The target was a Micrococcales protein containing an RsbU phosphoserine phosphatase N-terminal domain: MSPHRPARLVVDDLTQDYRATLRRFLPRRDEAARESAYELGRHAFTGGISLLVMTRIHQNVAIEVLRETGPDDRVDVAERSGELLLEVLAAYDMSHRSVLEPRHDDRTP

The starting binder was a nanobody, numbered here sequentially along its chain: QVQLQESGGGLVQPGGSLRLSCAASGSNLIIRIFGWYRQDPGKGRELVALIAKIGVPAYAGSVKGRFTISRDNAKNTVYLEMSSLKPEDTAVYYCNADVQTSRTSLEEFWGQGTQVTVSS

Co-folded model of the target and the binder:
Amino acid sequence: MSPHRPARLVVDDLTQDYRATLRRFLPRRDEAARESAYELGRHAFTGGISLLVMTRIHQNVAIEVLRETGPDDRVDVAERSGELLLEVLAAYDMSHRSVLEPRHDDRTP
Amino acid sequence: QVQLQESGGGLVQPGGSLRLSCAASGSNLIIRIFGWYRQDPGKGRELVALIAKIGVPAYAGSVKGRFTISRDNAKNTVYLEMSSLKPEDTAVYYCNADVQTSRTSLEEFWGQGTQVTVSS
């Protein structure tokens, strides 16, 4: 019943997909890329990835991008990176609210 | 070299459905994100939907609830199921892929486009 992949592969795939999502978001703040970050956050939460791990994934990817970014664009890129982090954090926040607001259908056979 | 081949476009009446497909070919491909864009004449390309390799989809607000993106990682193929089509969905639809080329590097590829026309 609990489908598991090895934890390293889950985090590695999540990191790679997050990197691609952030890089797609940064030029134009595309709405679909913003939603993808939220949904990646939901996926990570459901898969048991702690908020600290997800935040470190963001930090590592954002630093990679900033190292490639020219001086004139760094503030803008940092700001946009933070916007995407907030989407991920919103997914965790909403997911915690769902856990804390119990539903009365926890009688599964 | 990576090539993207789209199919499934055509003419359909309002309220109808179409399924677009896009197959990626090339050696040892790792495609992180497939995307569908569309372009009206005289306008820029609009991002319609994305799907990450781990299967997480996302949509532009204008198509949410009507379009479904999915992917088959074994076939390196992405699909766009379009339902409840409207005249404003008329556009050339382009497949797009972010291919992983190293631990931290991606390269973007585009298909040639397929016409979708929604008209009485």

The site was largely helical and rich in charge. It included the target's acidic D13, D17, E35 and E39, its basic R19 and R24, and nonpolar patches at A20, A32, A33 and L40. All three CDRs of the binder reached it, along with some framework residues. The structures and changes in binding described here were computed, not measured. Each step was made on the best design so far, the reference, and compared with it.

The first step was V56I/R103K. The binder's V56, in CDR2, lay against the target's E39, L40 and H43, while R103, in CDR3, made backbone hydrogen bonds with the target's Q16 and R19. Carrying V56I/R103K, the binder formed a weaker predicted interaction than the reference did. I56 no longer reached L40, K103 kept only the Q16 bond, and the binder's K53 lost its backbone bond to the target's D17. An extra methylene may have unsettled CDR2, though the lysine could also have been responsible.

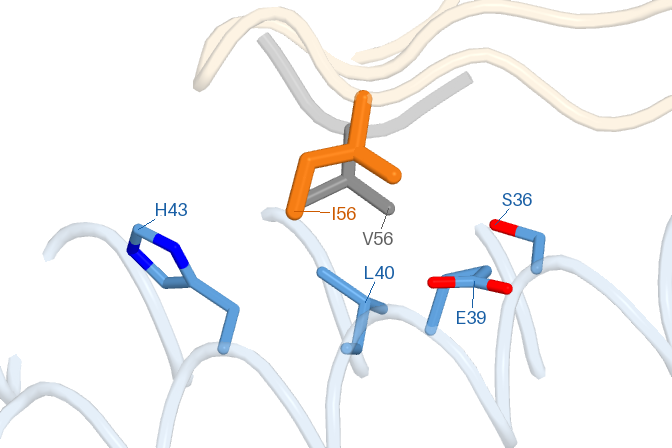
V56I beside the target's S36, E39, L40 and H43, with the old side chain gray, the new one orange and target residues blue. Here and below, any dashes link polar atoms that lie close in one sampled model; the text counts only contacts that most of the models share.

Next came L50F/D98S. L50, in CDR2, rested on the target's R24, A32 and A33, and D98, in CDR3, formed a salt bridge with that same arginine. After L50F/D98S, the binder was predicted to bind more loosely. The phenyl ring added contact with S36, but serine offered R24 only a hydrogen bond. Giving up the charge pair plausibly cost more than the ring returned.

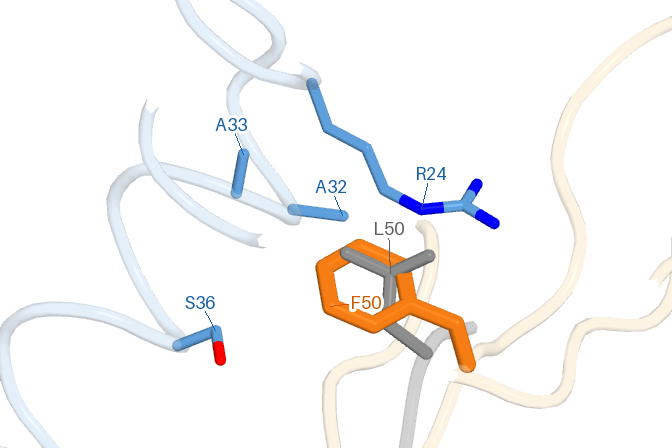
L50F with the target's R24, A32, A33 and S36.

F34M/P57T concerned the margins: F34, in CDR1, had no consistent target contact, and P57, in CDR2, only grazed the target's E39. Against the reference, this variant was computed to bind far more weakly. It could not be placed reliably on the target, so contacts offered no explanation. Residue 34 usually points into a nanobody's core, and methionine may have supported the loops less well.

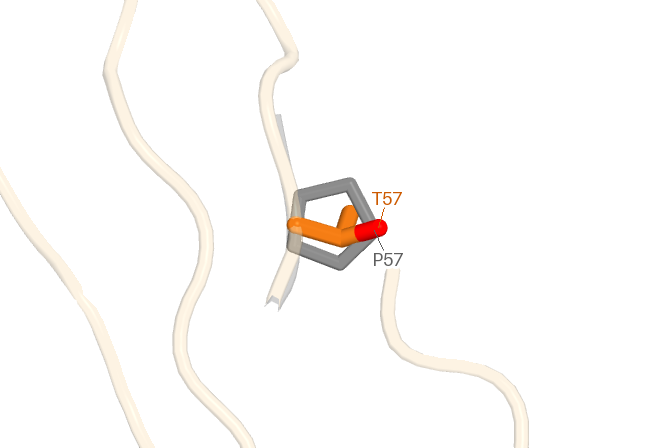
P57T, with no target residue near enough to be drawn.

In Q100S/R103K, both replacements fell in CDR3, where Q100 lay against the target's Q16 and R103 made its backbone bonds to Q16 and R19. The predicted result was a setback. K103 kept those bonds this time, but S100 made no lasting contact. Serine was probably too short to cover Q16, although lysine at 103 had now appeared in both this loss and an earlier one.

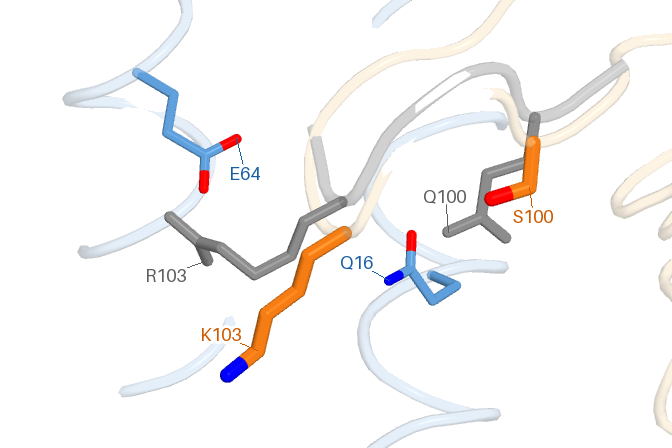
Q100S/R103K with the target's Q16 and E64.

R32K/L106R followed. R32, in CDR1, formed salt bridges with the target's D13 and D17, hydrogen-bonded to the D13 backbone and leaned on Q16. L106, in CDR3, covered the target's A20. Carrying R32K/L106R, the binder was expected to be a far weaker partner than the reference. No dependable model of the complex emerged. Lysine keeps the charge but lacks the broad guanidinium group that can span neighboring carboxylates, and R106 would have brought positive charge near the target's R19 and R23. Either could have done the damage.

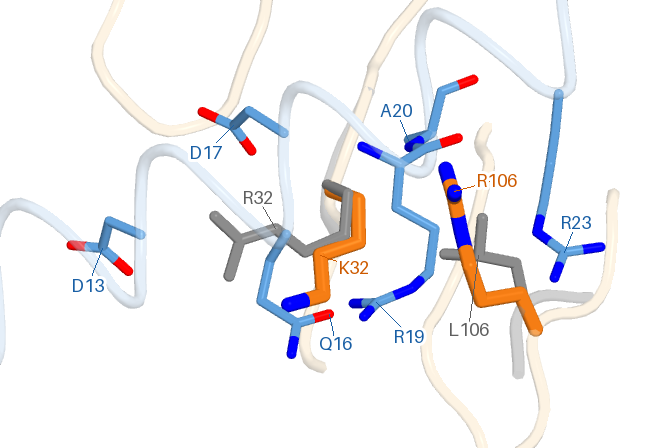
R32K/L106R laid onto the earlier design's pose, with the target's D13, Q16, D17, R19, A20 and R23.

The next step, A52L/R103D, enlarged a CDR2 alanine that touched the target's D17 and reversed the charge of the CDR3 residue bonded to Q16 and R19. With these replacements, the modelled interaction was stronger than that of the reference. L52 reached the target's L40 as well as D17, while the binder's I54 drew away from L40. D103 preserved the backbone bonds, and the binder's K53 gained a salt bridge to D13. Leucine may have filled spare room between the target's helices, but its share could not be separated from the aspartate's. This variant became the reference.

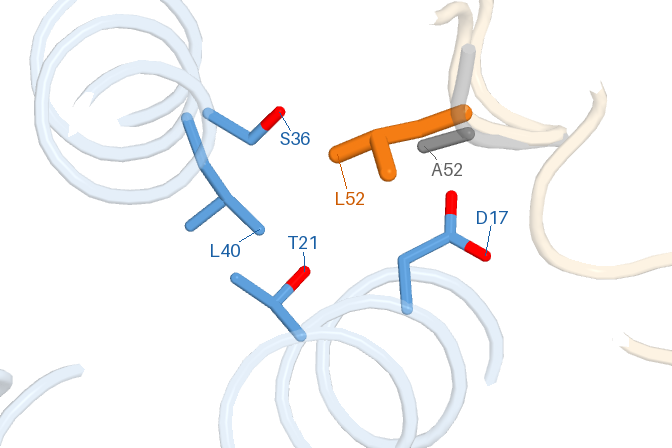
A52L with the target's D17, T21, S36 and L40.

K53R/P57I stayed within CDR2. K53 had its salt bridge to the target's D13 and a backbone bond to D17, and P57 skimmed E39. After K53R/P57I, the binder was predicted to bind tighter. The contacts did not explain why: R53 kept the backbone bond but not the salt bridge, I57 remained peripheral, and L52 lost touch with L40. A subtle change in loop conformation was one possibility. Both replacements joined A52L/R103D in the new reference.

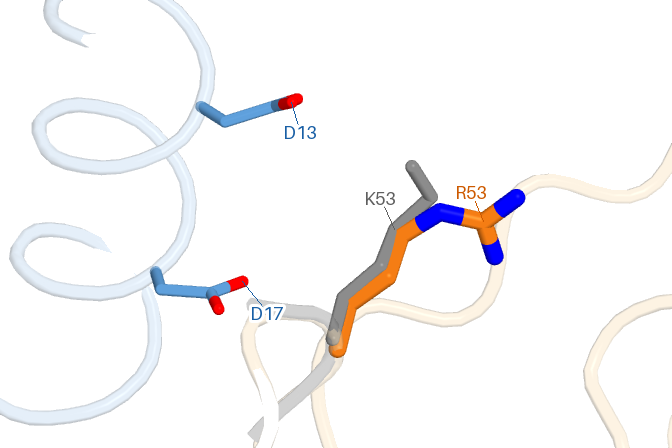
K53R with the target's D13 and D17.

D103L/L106A returned to CDR3, where D103 held the backbone bonds to the target's Q16 and R19, and L106 now lay across R19 and A20. Of variant and reference, the variant was the weaker in the prediction. L103 maintained the bonds, whereas A106 fell out of regular contact. The simplest reading was that a small hydrophobic patch had been left uncovered.

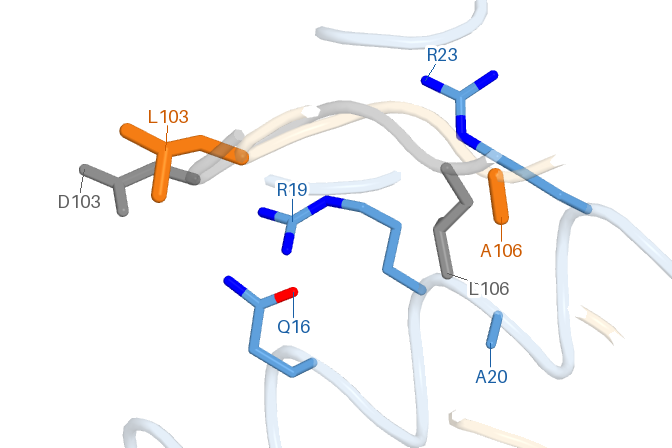
D103L/L106A with the target's Q16, R19, A20 and R23.

R53F/D103R altered two residues that bound through backbone hydrogen bonds, R53 to the target's D17 and D103 to Q16 and R19. It amounted to a neutral change in predicted binding, and the reference stood. The bonds all survived, and F53 also rested against D13. Unless the replacements offset each other, neither charge mattered much, which hinted that A52L had driven the earlier gain from A52L/R103D.

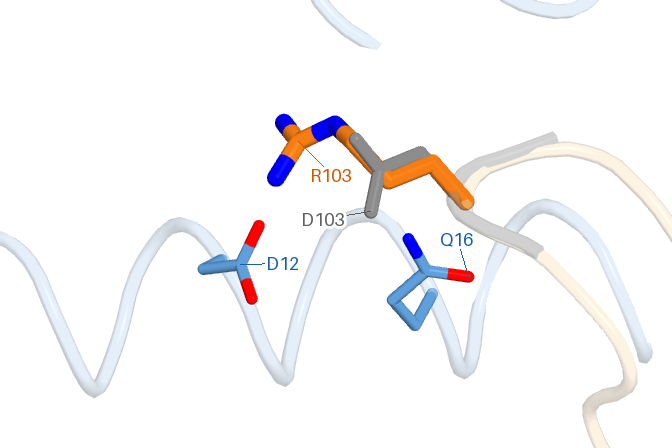
D103R with the target's D12 and Q16.

Then came I33W/Y59N. I33, in CDR1, sat against the target's A20 and R24, and Y59, in CDR2, by now only brushed E35. Carrying I33W/Y59N, the binder was computed to be about as strong as the reference, which was retained. The indole extended to T21 and A33, N59 stayed marginal, and the binder's E108 paired with R24. However, the binder's R32 lost its bond to the D13 backbone and L50 left R24, so gains and losses may have cancelled.

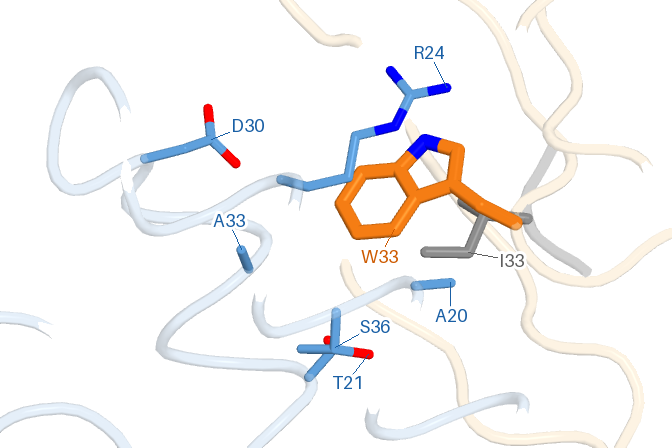
I33W with the target's A20, T21, R24, D30, A33 and S36.

R32E/A58M replaced the arginine bridging the target's D13 and D17, together with a CDR2 alanine nestled against A32, E35 and S36. The modelled interaction was far weaker than that of the reference. E32 touched Q16 and A20, but the salt bridges were gone and its carboxylate sat close to that of D17. M58 lost S36. Repulsion in place of attraction was the likely main cause, and a new bridge from the binder's R53 to D13 evidently did not make up for it.

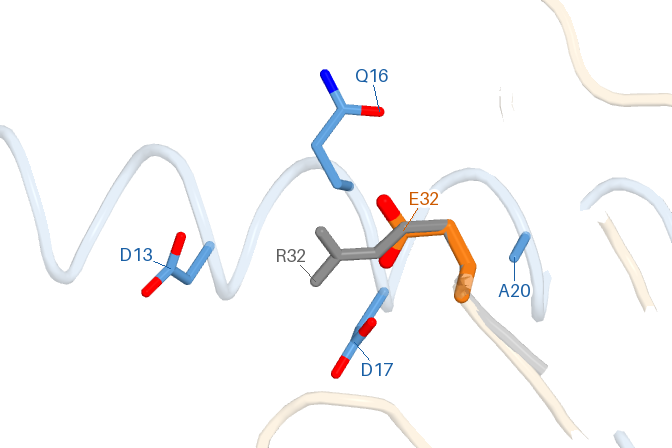
R32E with the target's D13, Q16, D17 and A20.

V56D/I57E put two acids into CDR2, where V56 contacted the target's S36, E39, L40 and H43 and I57 grazed E39. After this step, the binder was expected to bind more loosely. D56 hydrogen-bonded to H43 but gave up S36 and L40, while E57 hovered near E35 and E39. Negative charge probably suited this acidic stretch poorly. Both isoleucine and aspartate at 56 had lost L40, suggesting that valine's particular shape fitted there.

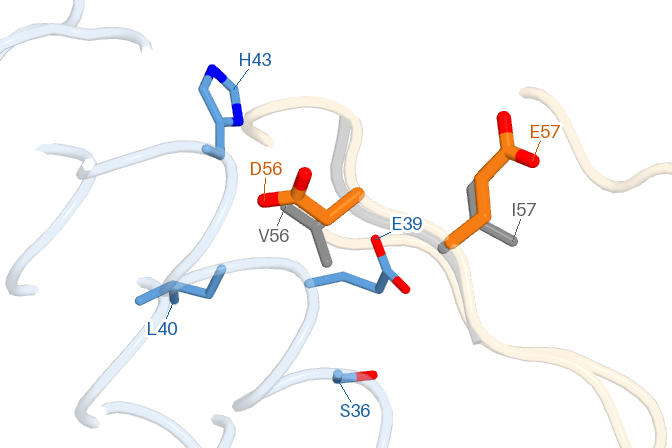
V56D/I57E with the target's S36, E39, L40 and H43.

In I54T/I57V, the CDR2 residue I54 lay against the target's D13, D17 and H43 and made a backbone bond to D17, while I57 was at the rim by E39. Set beside the reference, the variant was predicted to bind far more weakly. T54 gained a further hydrogen bond to D17 but no longer reached H43, and V57 was as peripheral as before. I54 had probably supplied nonpolar bulk that an added polar contact could not replace.

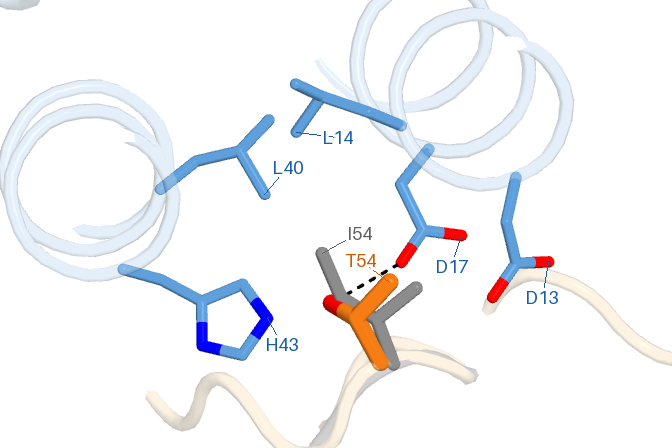
I54T with the target's D13, L14, D17, L40 and H43.

I57Y/A58F introduced aromatic rings in CDR2, at the rim position near the target's E39 and at the alanine facing A32, E35 and S36. The computed effect was roughly neutral, leaving the reference in place. Y57 still only skimmed E39, and F58 kept A32 and E35 while losing S36. This edge apparently had room for bulk without rewarding it. That also pointed to R32E, more than A58M, as the culprit in their shared step.

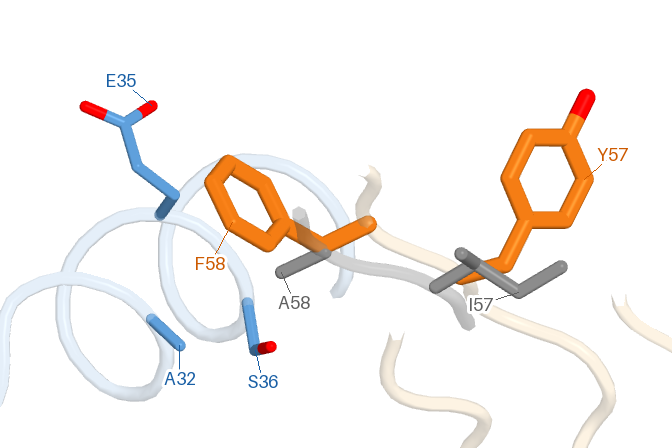
I57Y/A58F with the target's A32, E35 and S36.

I57T/D103G again changed the CDR2 residue beside the target's E39, along with the CDR3 residue bonded to Q16 and R19. Carrying I57T/D103G, the binder was a weaker predicted partner than the reference. T57 remained marginal, but G103 lost the backbone bonds and scarcely met Q16. Every other residue tried at 103 had kept at least the Q16 bond, so glycine may have made the loop too flexible. Threonine at 57, also present in an earlier loss, could not be cleared.

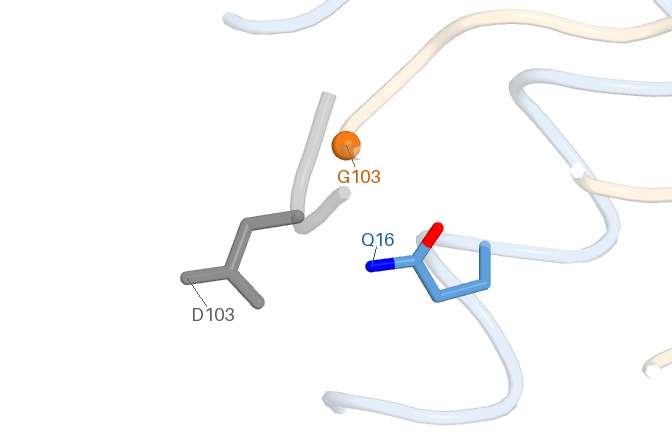
D103G with the target's Q16.

R53V/Y59S changed two CDR2 residues, R53 with its backbone bond to the target's D17 and Y59 with its faint contact to E35. Carrying them, the binder formed a modelled interaction that about matched that of the reference, and they were not kept. V53 preserved the D17 bond and S59 made a backbone bond to E35, while the binder's L50 slipped off R24 and A32. Lysine, arginine, phenylalanine and valine had all supported the D17 bond, as expected for one made by the main chain.

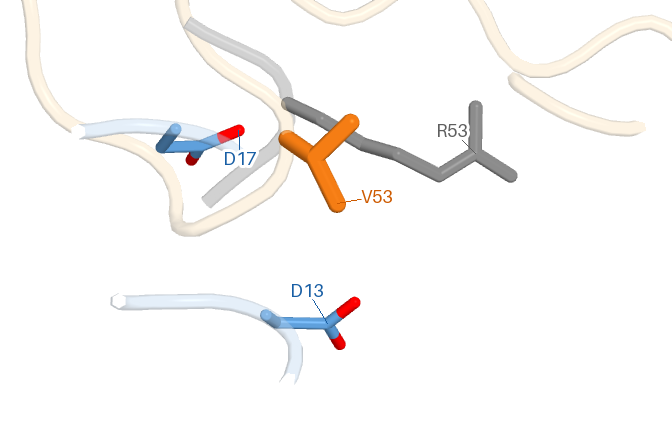
R53V with the target's D13 and D17.

The best design overall carried A52L/K53R/P57I/R103D. Its interface was modelled with confidence, and it was predicted to bind far better than the starting nanobody: QVQLQESGGGLVQPGGSLRLSCAASGSNLIIRIFGWYRQDPGKGRELVALILRIGVIAYAGSVKGRFTISRDNAKNTVYLEMSSLKPEDTAVYYCNADVQTSDTSLEEFWGQGTQVTVSS

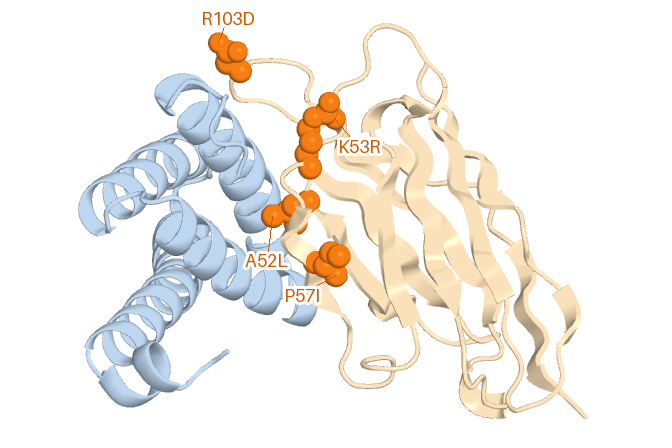
The whole final complex, with the target pale blue, the binder pale orange and the side chains that differ from the start as orange spheres.

Since replacements came in pairs, the preferences of single positions remained inferences. The predictions favored a binder that answered the target's charges: arginine at 32 for D13 and D17, and aspartate at 98 for R24, which also hydrogen-bonded to the binder's Y37 and N96. Around these they favored aliphatic side chains, with leucine at 52 over D17, isoleucine at 54 reaching H43, valine at 56 against L40, and leucine at 106 over R19 and A20. They also favored keeping Q100 against Q16, and F34 despite its lack of contact.

Positions 53 and 103 worked mainly through backbone bonds and accepted very different side chains, while 33 and 57 to 59 tolerated some changes of size. The predictions argued against lysine or an acid at 32, acids facing E35 and E39, small or polar substitutes at 54, 100 and 106, glycine at 103 and, less clearly, lysine at 103 or threonine at 57. An extra contact did not by itself bring tighter predicted binding.